# Substitutions in a minibinder against a DUF3127 domain-containing protein

The target was a DUF3127 domain-containing protein.

Target sequence: MEVKGKLVKMLKLETGVSKSGKEWKKQTVVVDNGEEFNNLIAISAFGEDKIKDLNKLQEGMTVSILCNVYSREYKGKYYHNIDGYWFTQKAENEDFVTSDSNENDLPF

Starting binder sequence: DNAPGFSLSPGDITFPIQVARDARDEYRRRPGEVTLDDLARELARDLSYIFGVNMTVDLSRNRVRFFVGGELVLEFRFEEDNQ

Folding the sequences together gives this model.
Amino acid sequence: MEVKGKLVKMLKLETGVSKSGKEWKKQTVVVDNGEEFNNLIAISAFGEDKIKDLNKLQEGMTVSILCNVYSREYKGKYYHNIDGYWFTQKAENEDFVTSDSNENDLPF
Amino acid sequence: DNAPGFSLSPGDITFPIQVARDARDEYRRRPGEVTLDDLARELARDLSYIFGVNMTVDLSRNRVRFFVGGELVLEFRFEEDNQ
């Protein structure tokens, strides 16, 4: 599942302790997808490699993030995750106007 | 994984923390109706079943710890620890 938009916030790195002294790490970003309502999507990167890739992005960039979206049920409640696994800066961004070497896209 | 024992995927980290946070929040909303100790025991039973391990849970207002076979496997500090 792809989430596209403006990266508006990078949250603080979260860490914790796991078995054998190994740390777990998570960092969350918020993307504004440009919708009028319910436009903010919080996406988490788990582990050092994905966090490193996420940090190639900065607040203010237009981004595309591929996400695993899934839930786990407990006592009739669903607990949701949006986990980013592929992080791309989109070009500055007239991506919708493609100059395909001056074929059908001539300005005149 | 191929090794015996509890393994931690992103979902295996996130889900226990989320359900423990909901339990702590329930205690905070209704402190006279439930105790953290009772909620922690319930979580321990349920998570042991879900993950197929012998898990215990130590839950407080400001953090949660998860143990498998007596060893700490996951710890998380809740952001508001003085409420």

All structures and outcomes here were computed, and none was confirmed by experiment.

## Step 1: G11A

G11A versus the starting design: about equivalent in predicted binding. In the binder's first helix, G11 had only grazed target Y70 and R72, whereas A11 made a backbone hydrogen bond to Y70. Alanine generally suits a helix better than glycine, but no clear benefit followed, and the starting design was kept.

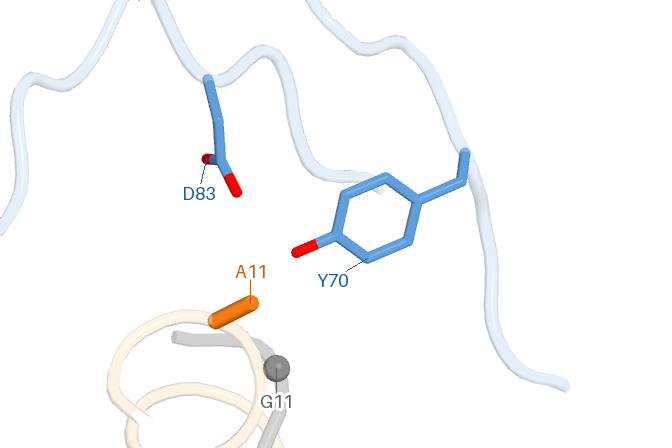
G11A near target Y70 and D83, with the old side chain gray, the new one orange and the target's residues blue. These views use one predicted model apiece and draw its polar contacts as dashes; the description keeps to bonds found in a majority of the models.

## Step 2: D12G and I17V

Looking at D12G with I17V, the predicted binding verdict was strongly unfavorable. Both sites lay in the first helix, where D12 had formed a salt bridge with target R72 and I17 had rested against target W24. The variant could not be placed reliably on the target and was dropped. Glycine removed the charge and valine shortened a hydrophobic side chain, so either could have been responsible.

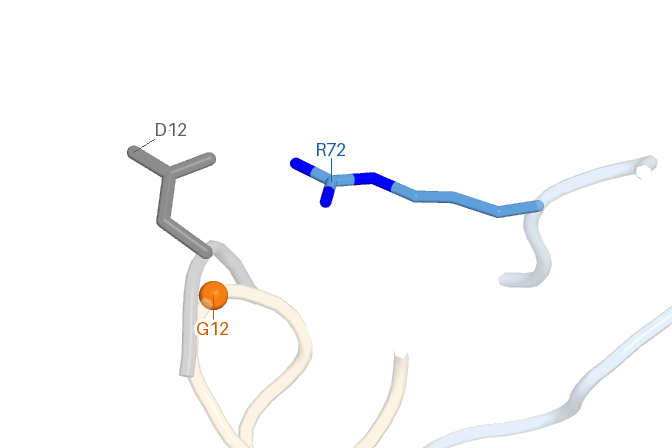
D12G beside target R72.

## Step 3: Q18L and V19S

Against the best design so far, the Q18L and V19S variant lost heavily on predicted affinity. In the first helix, Q18 had lain against target Y79, and V19 against both Y74 and Y79. No dependable binding arrangement emerged, and neither substitution was kept. Serine offers aromatic rings little nonpolar surface and leucine lacks glutamine's hydrogen-bonding amide, but the two effects could not be separated.

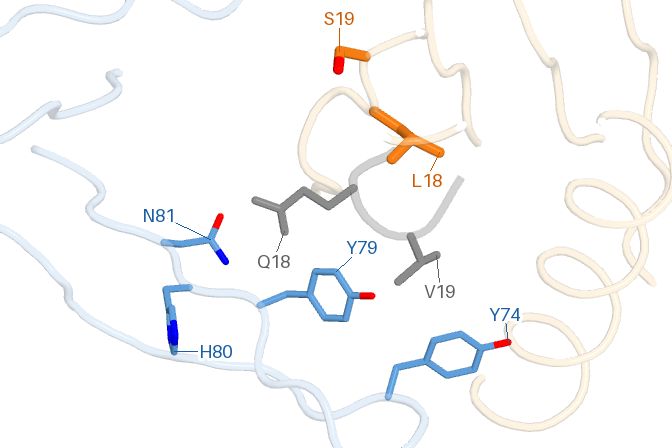
Q18L and V19S laid onto the earlier design's pose, with target Y74, Y79, H80 and N81.

## Step 4: P10D, E75D and F76M

The computed binding call for P10D, E75D and F76M was a loss. P10, in the first helix, had leaned on target F46. In the binder's third strand, E75 had shared a backbone hydrogen bond with target V17, and F76 had met target W24. The variant's position was uncertain, and it was set aside. A charge beside F46, the poor strand propensity of aspartate or the missing ring beside W24 might each have contributed.

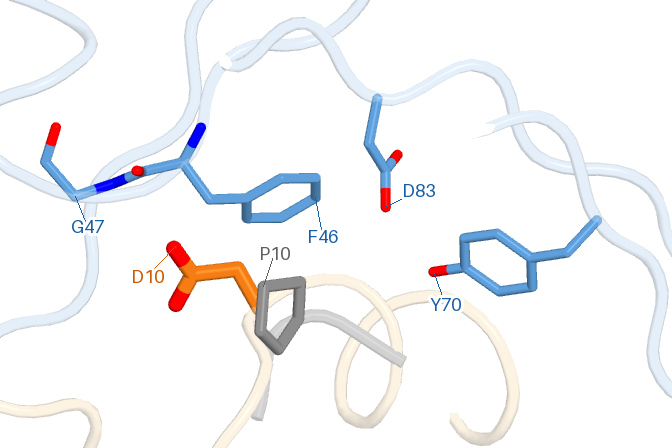
P10D near target F46, G47, Y70 and D83.

## Step 5: P10K and F15Y

Consider P10K with F15Y, a pair predicted to hurt binding severely. These first-helix residues had covered separate patches of the target, P10 at F46 and F15 at R72, Y74 and Y79. The variant had no trustworthy placement and was discarded. Lysine may have suited the aromatic F46 poorly, or the added hydroxyl at position 15 may have lacked room.

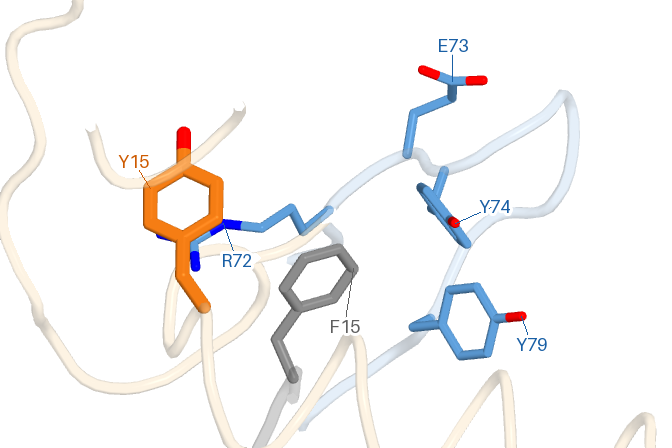
F15Y laid onto the earlier design's pose, among target R72, E73, Y74 and Y79.

## Step 6: T14Y

The T14Y change helped predicted binding. From the first helix, T14 had contacted only target N81, while Y14 reached K26 and F46 as well. Binder Q18 also gained a hydrogen bond to N81. The larger ring probably covered surface that threonine could not, including the aromatic F46 and the long hydrocarbon stem of K26. This variant became the best design so far.

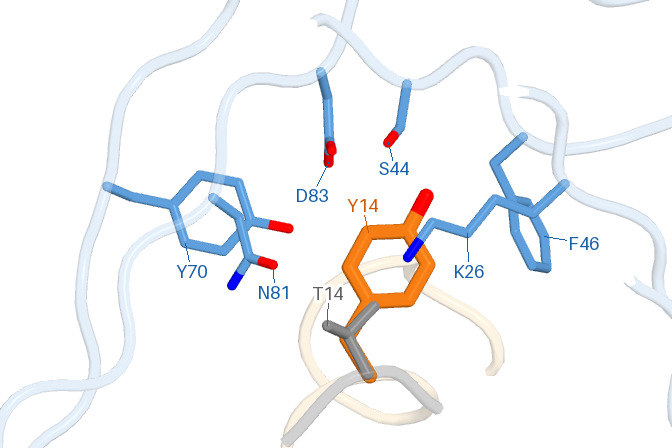
T14Y among target K26, S44, F46, Y70, N81 and D83.

## Step 7: E42D and E71R

E42D with E71R versus the best design so far: roughly equivalent in modelled binding. In the second helix, E42 had lain along target K75 and formed a salt bridge with it, but the shorter D42 merely brushed target Y74. In the third strand, E71 had skimmed target K19 and S20, and R71 found no consistent partner. The salt bridge therefore seemed dispensable, unless the second substitution offset its loss. Neither was carried forward.

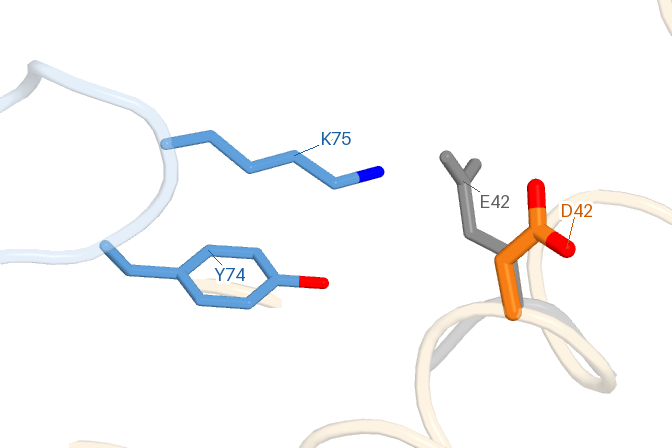
E42D beside target Y74 and K75.

## Step 8: F15Q, L43F and F51R

Looking at F15Q, L43F and F51R, the verdict on computed binding was very unfavorable. F15 of the first helix had fitted against target R72, Y74 and Y79. In the second helix, L43 had supported target Y74 and F51 had lightly touched R72. The variant could not be positioned with confidence and was abandoned. Losing the ring at 15, crowding Y74 and bringing a positive charge near R72 were all plausible causes.

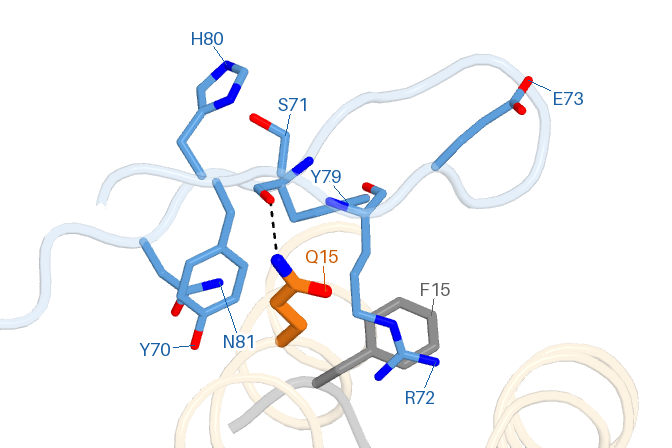
F15Q near target Y70, R72, E73, Y79 and N81.

## Step 9: V19I and F76Y

Against the best design so far, the V19I and F76Y variant won on predicted affinity. In the first helix, I19 retained valine's contacts with target Y74 and Y79 while adding one carbon. In the third strand, Y76 stayed against target W24 and gained a hydrogen bond to target E14, a carboxylate well suited to a tyrosine hydroxyl. Snugger packing, the new bond or both may have helped. Both substitutions were carried forward.

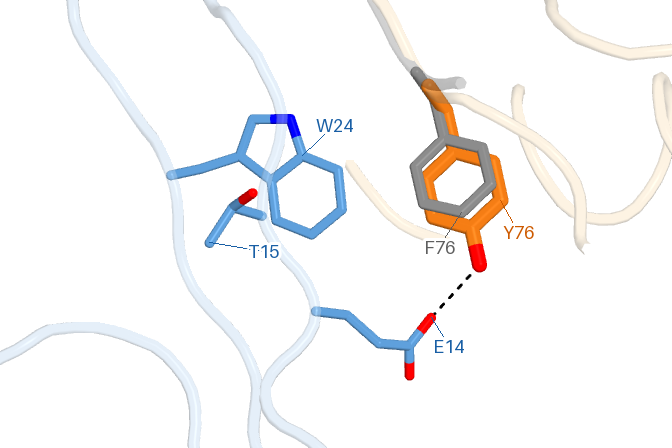
F76Y with target E14, T15 and W24.

## Step 10: S7E and Y14S

For S7E with Y14S, the predicted binding call was a loss. In a binder loop, S7 had had no regular partner, and E7 settled against target K19. In the first helix, Y14 had spanned target K26, F46, N81 and D83, whereas S14 only grazed F46 and N81. Among other shifts, binder G11 lost a backbone hydrogen bond to target R72. Removing the ring was the likelier cause, given step 6, although it was not tested alone here. The variant was not kept.

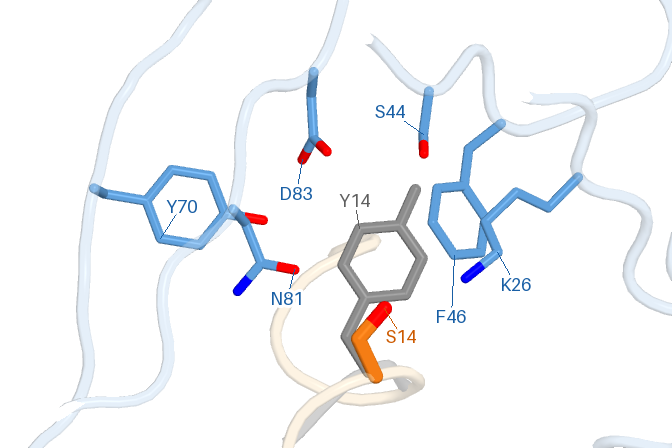
Y14S among target K26, F46, N81 and D83.

## Step 11: P10M, E42Y and D46P

Consider P10M, E42Y and D46P, which together were predicted to hurt binding severely. P10 of the first helix had contacted target F46. In the second helix, E42 had paired with target K75, and D46 had both touched and hydrogen-bonded to target Y74. No reliable complex emerged, and the variant was dropped. Proline could have removed that hydrogen bond and distorted the helix, but the blame could not be assigned to it alone.

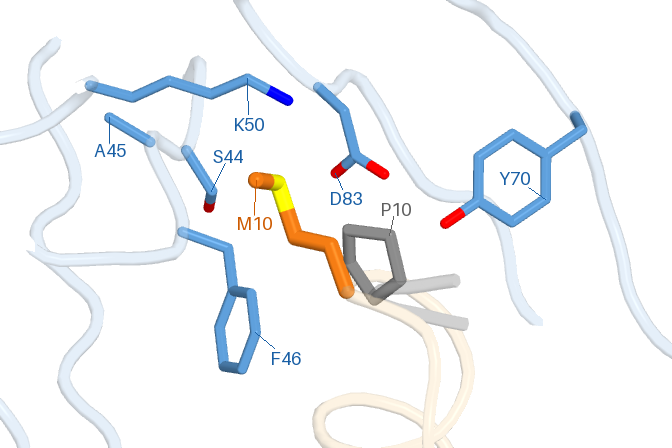
P10M near target F46, K50, Y70 and D83.

## Step 12: G5D, I50R and D58E

The combined G5D, I50R and D58E change helped modelled binding. Binder positions 5, in a loop, and 58, in the first strand, made no lasting target contact before or after. In the second helix, I50 had just reached target Y74, while R50 formed a salt bridge with target E73 and a hydrogen bond to its backbone. Binder Y14 lost its contact with target D83. The long, positive arginine offered the most visible explanation, though it was not isolated, and all three substitutions were carried forward.

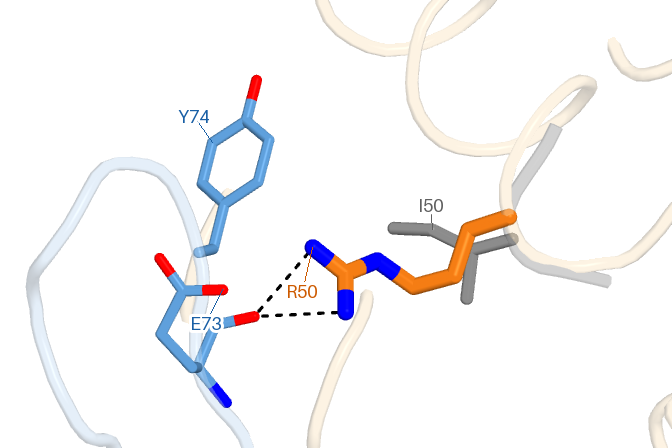
I50R beside target E73 and Y74.

## Step 13: Y14S, I17T and I19P

Y14S, I17T and I19P versus the best design so far: far weaker in predicted binding. All three sites lay in the first helix, with Y14 against target K26, F46 and N81, I17 against W24, and I19 against Y74 and Y79. The variant's placement was unreliable, and it was discarded. Two smaller, polar side chains and a helix-breaking proline probably undermined this binding face.

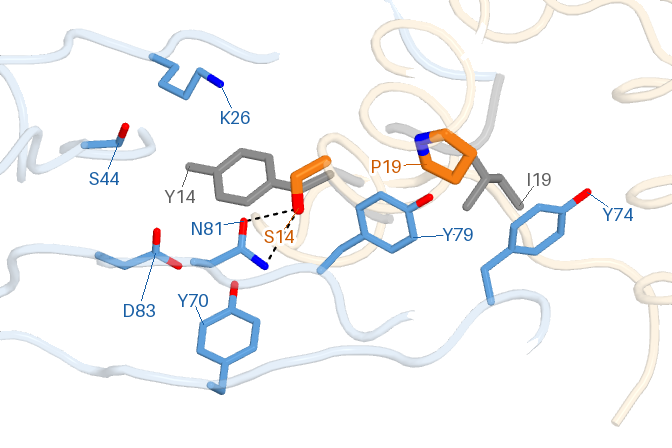
Y14S and I19P with target K26, Y74, Y79 and N81.

## Step 14: I19M

Looking at I19M, the predicted binding verdict was strongly unfavorable. M19 still touched target Y74 and Y79 from the first helix, but its surroundings rearranged. Binder F15 left target E73 and Y74 for Y70, S71 and Y79, and binder D46 lost its hydrogen bond to Y74. The longer, unbranched methionine may have disturbed a fit that compact valine and isoleucine allowed, so hydrophobicity alone seemed insufficient. I19 was retained.

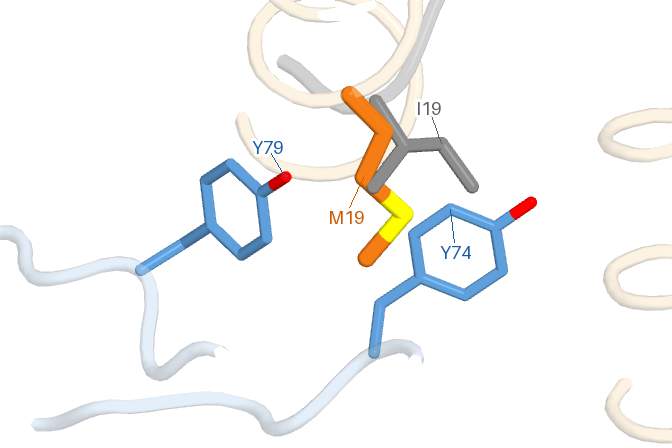
I19M beside target Y74 and Y79.

## Step 15: G11F, E71H and L72A

Against the best design so far, the G11F, E71H and L72A variant lost heavily on computed affinity. In the first helix, F11 lay against target Y70 and R72, and its backbone hydrogen-bonded to R72 where glycine's had bonded to Y70. In the third strand, E71 and L72 had both skimmed target K19 and S20; H71 had no consistent partner, and A72 brushed S18 and K19. Binder D5 gained a salt bridge with target K22. These contacts did not explain the decline, and the variant was dropped.

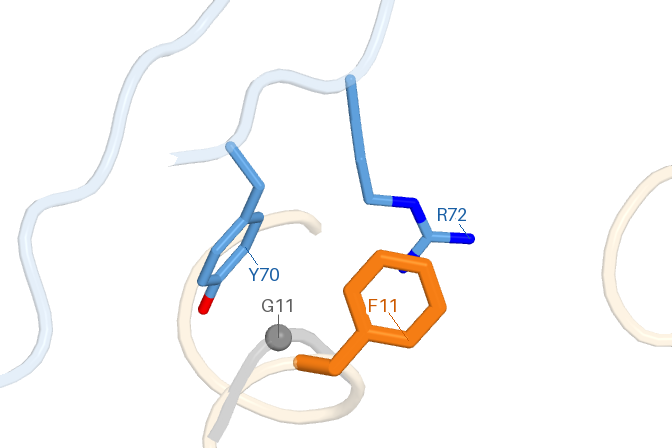
G11F beside target Y70 and R72.

## Step 16: G11A and I13M

The predicted binding call for G11A with I13M was a gain. In the first helix, A11 met target F46, and the backbone hydrogen bond at that position moved from target Y70 to R72. I13 had contacted target W24 and F46, whereas M13 only grazed W24.

Nearby, binder P10 gained a backbone hydrogen bond to W24 and a contact with target G47, and binder Y14 traded N81 for W24. Binder R50 lost its salt bridge to target E73, and binder V73 its backbone bond to target K19. The helix may have settled into a better fit. G11A alone had been neutral in step 1, but in a different background, so neither substitution could take sole credit. Both were kept.

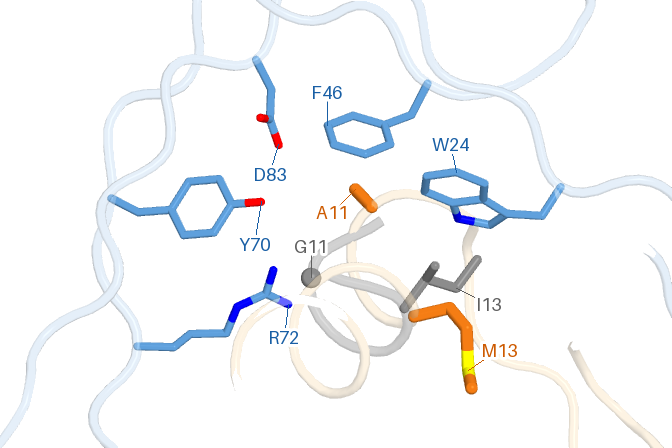
G11A and I13M with target W24, F46, Y70, R72 and D83.

## The resulting design

The step 16 variant was the best overall, with a confidently modelled interface and far stronger predicted binding than the start. It carried G5D, G11A, I13M, T14Y, V19I, I50R, D58E and F76Y.

Final binder sequence: DNAPDFSLSPADMYFPIQIARDARDEYRRRPGEVTLDDLARELARDLSYRFGVNMTVELSRNRVRFFVGGELVLEYRFEEDNQ

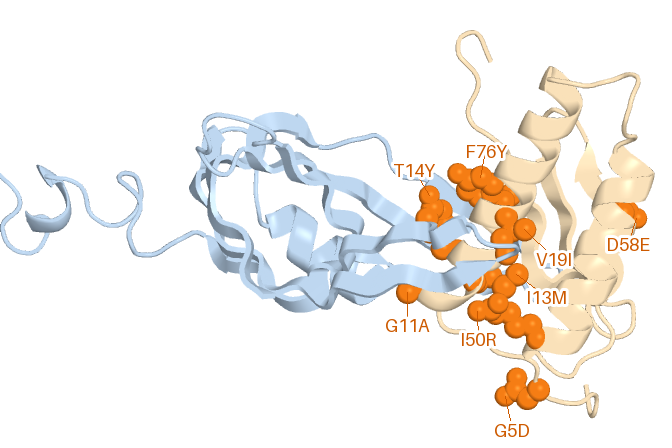
The whole final complex, with the target pale blue, the binder pale orange and the side chains that differ from the start as orange spheres.

## What the predictions favored for this target

The predictions favored a first helix that covered the target's aromatic residues. Binder P10 and a small A11 met F46, I17 met W24, and F15 and Q18 met Y79, with F15 also against R72 and Y74. The clearest lessons came from single substitutions: position 14 favored a large tyrosine reaching K26 and F46, and position 19 favored branched isoleucine over methionine beside Y74 and Y79.

Polar partners complemented this packing. Binder D12 and D22 paired with target R72 and K77, binder D46 hydrogen-bonded to target Y74 alongside L43, and binder R50 reached the backbone of target E73. The salt bridge from binder E42 to target K75 appeared less important. In the third strand, binder L72 and E75 made backbone bonds to target K19 and V17, while binder L74 and Y76 covered W24, with Y76 also bonding to target E14.

The predictions disfavored variants that placed small polar residues at binder positions 14, 17 or 19, introduced proline within the helices, or replaced P10 or F15. Those substitutions all came in combinations, so the warning applied less firmly to any one of them.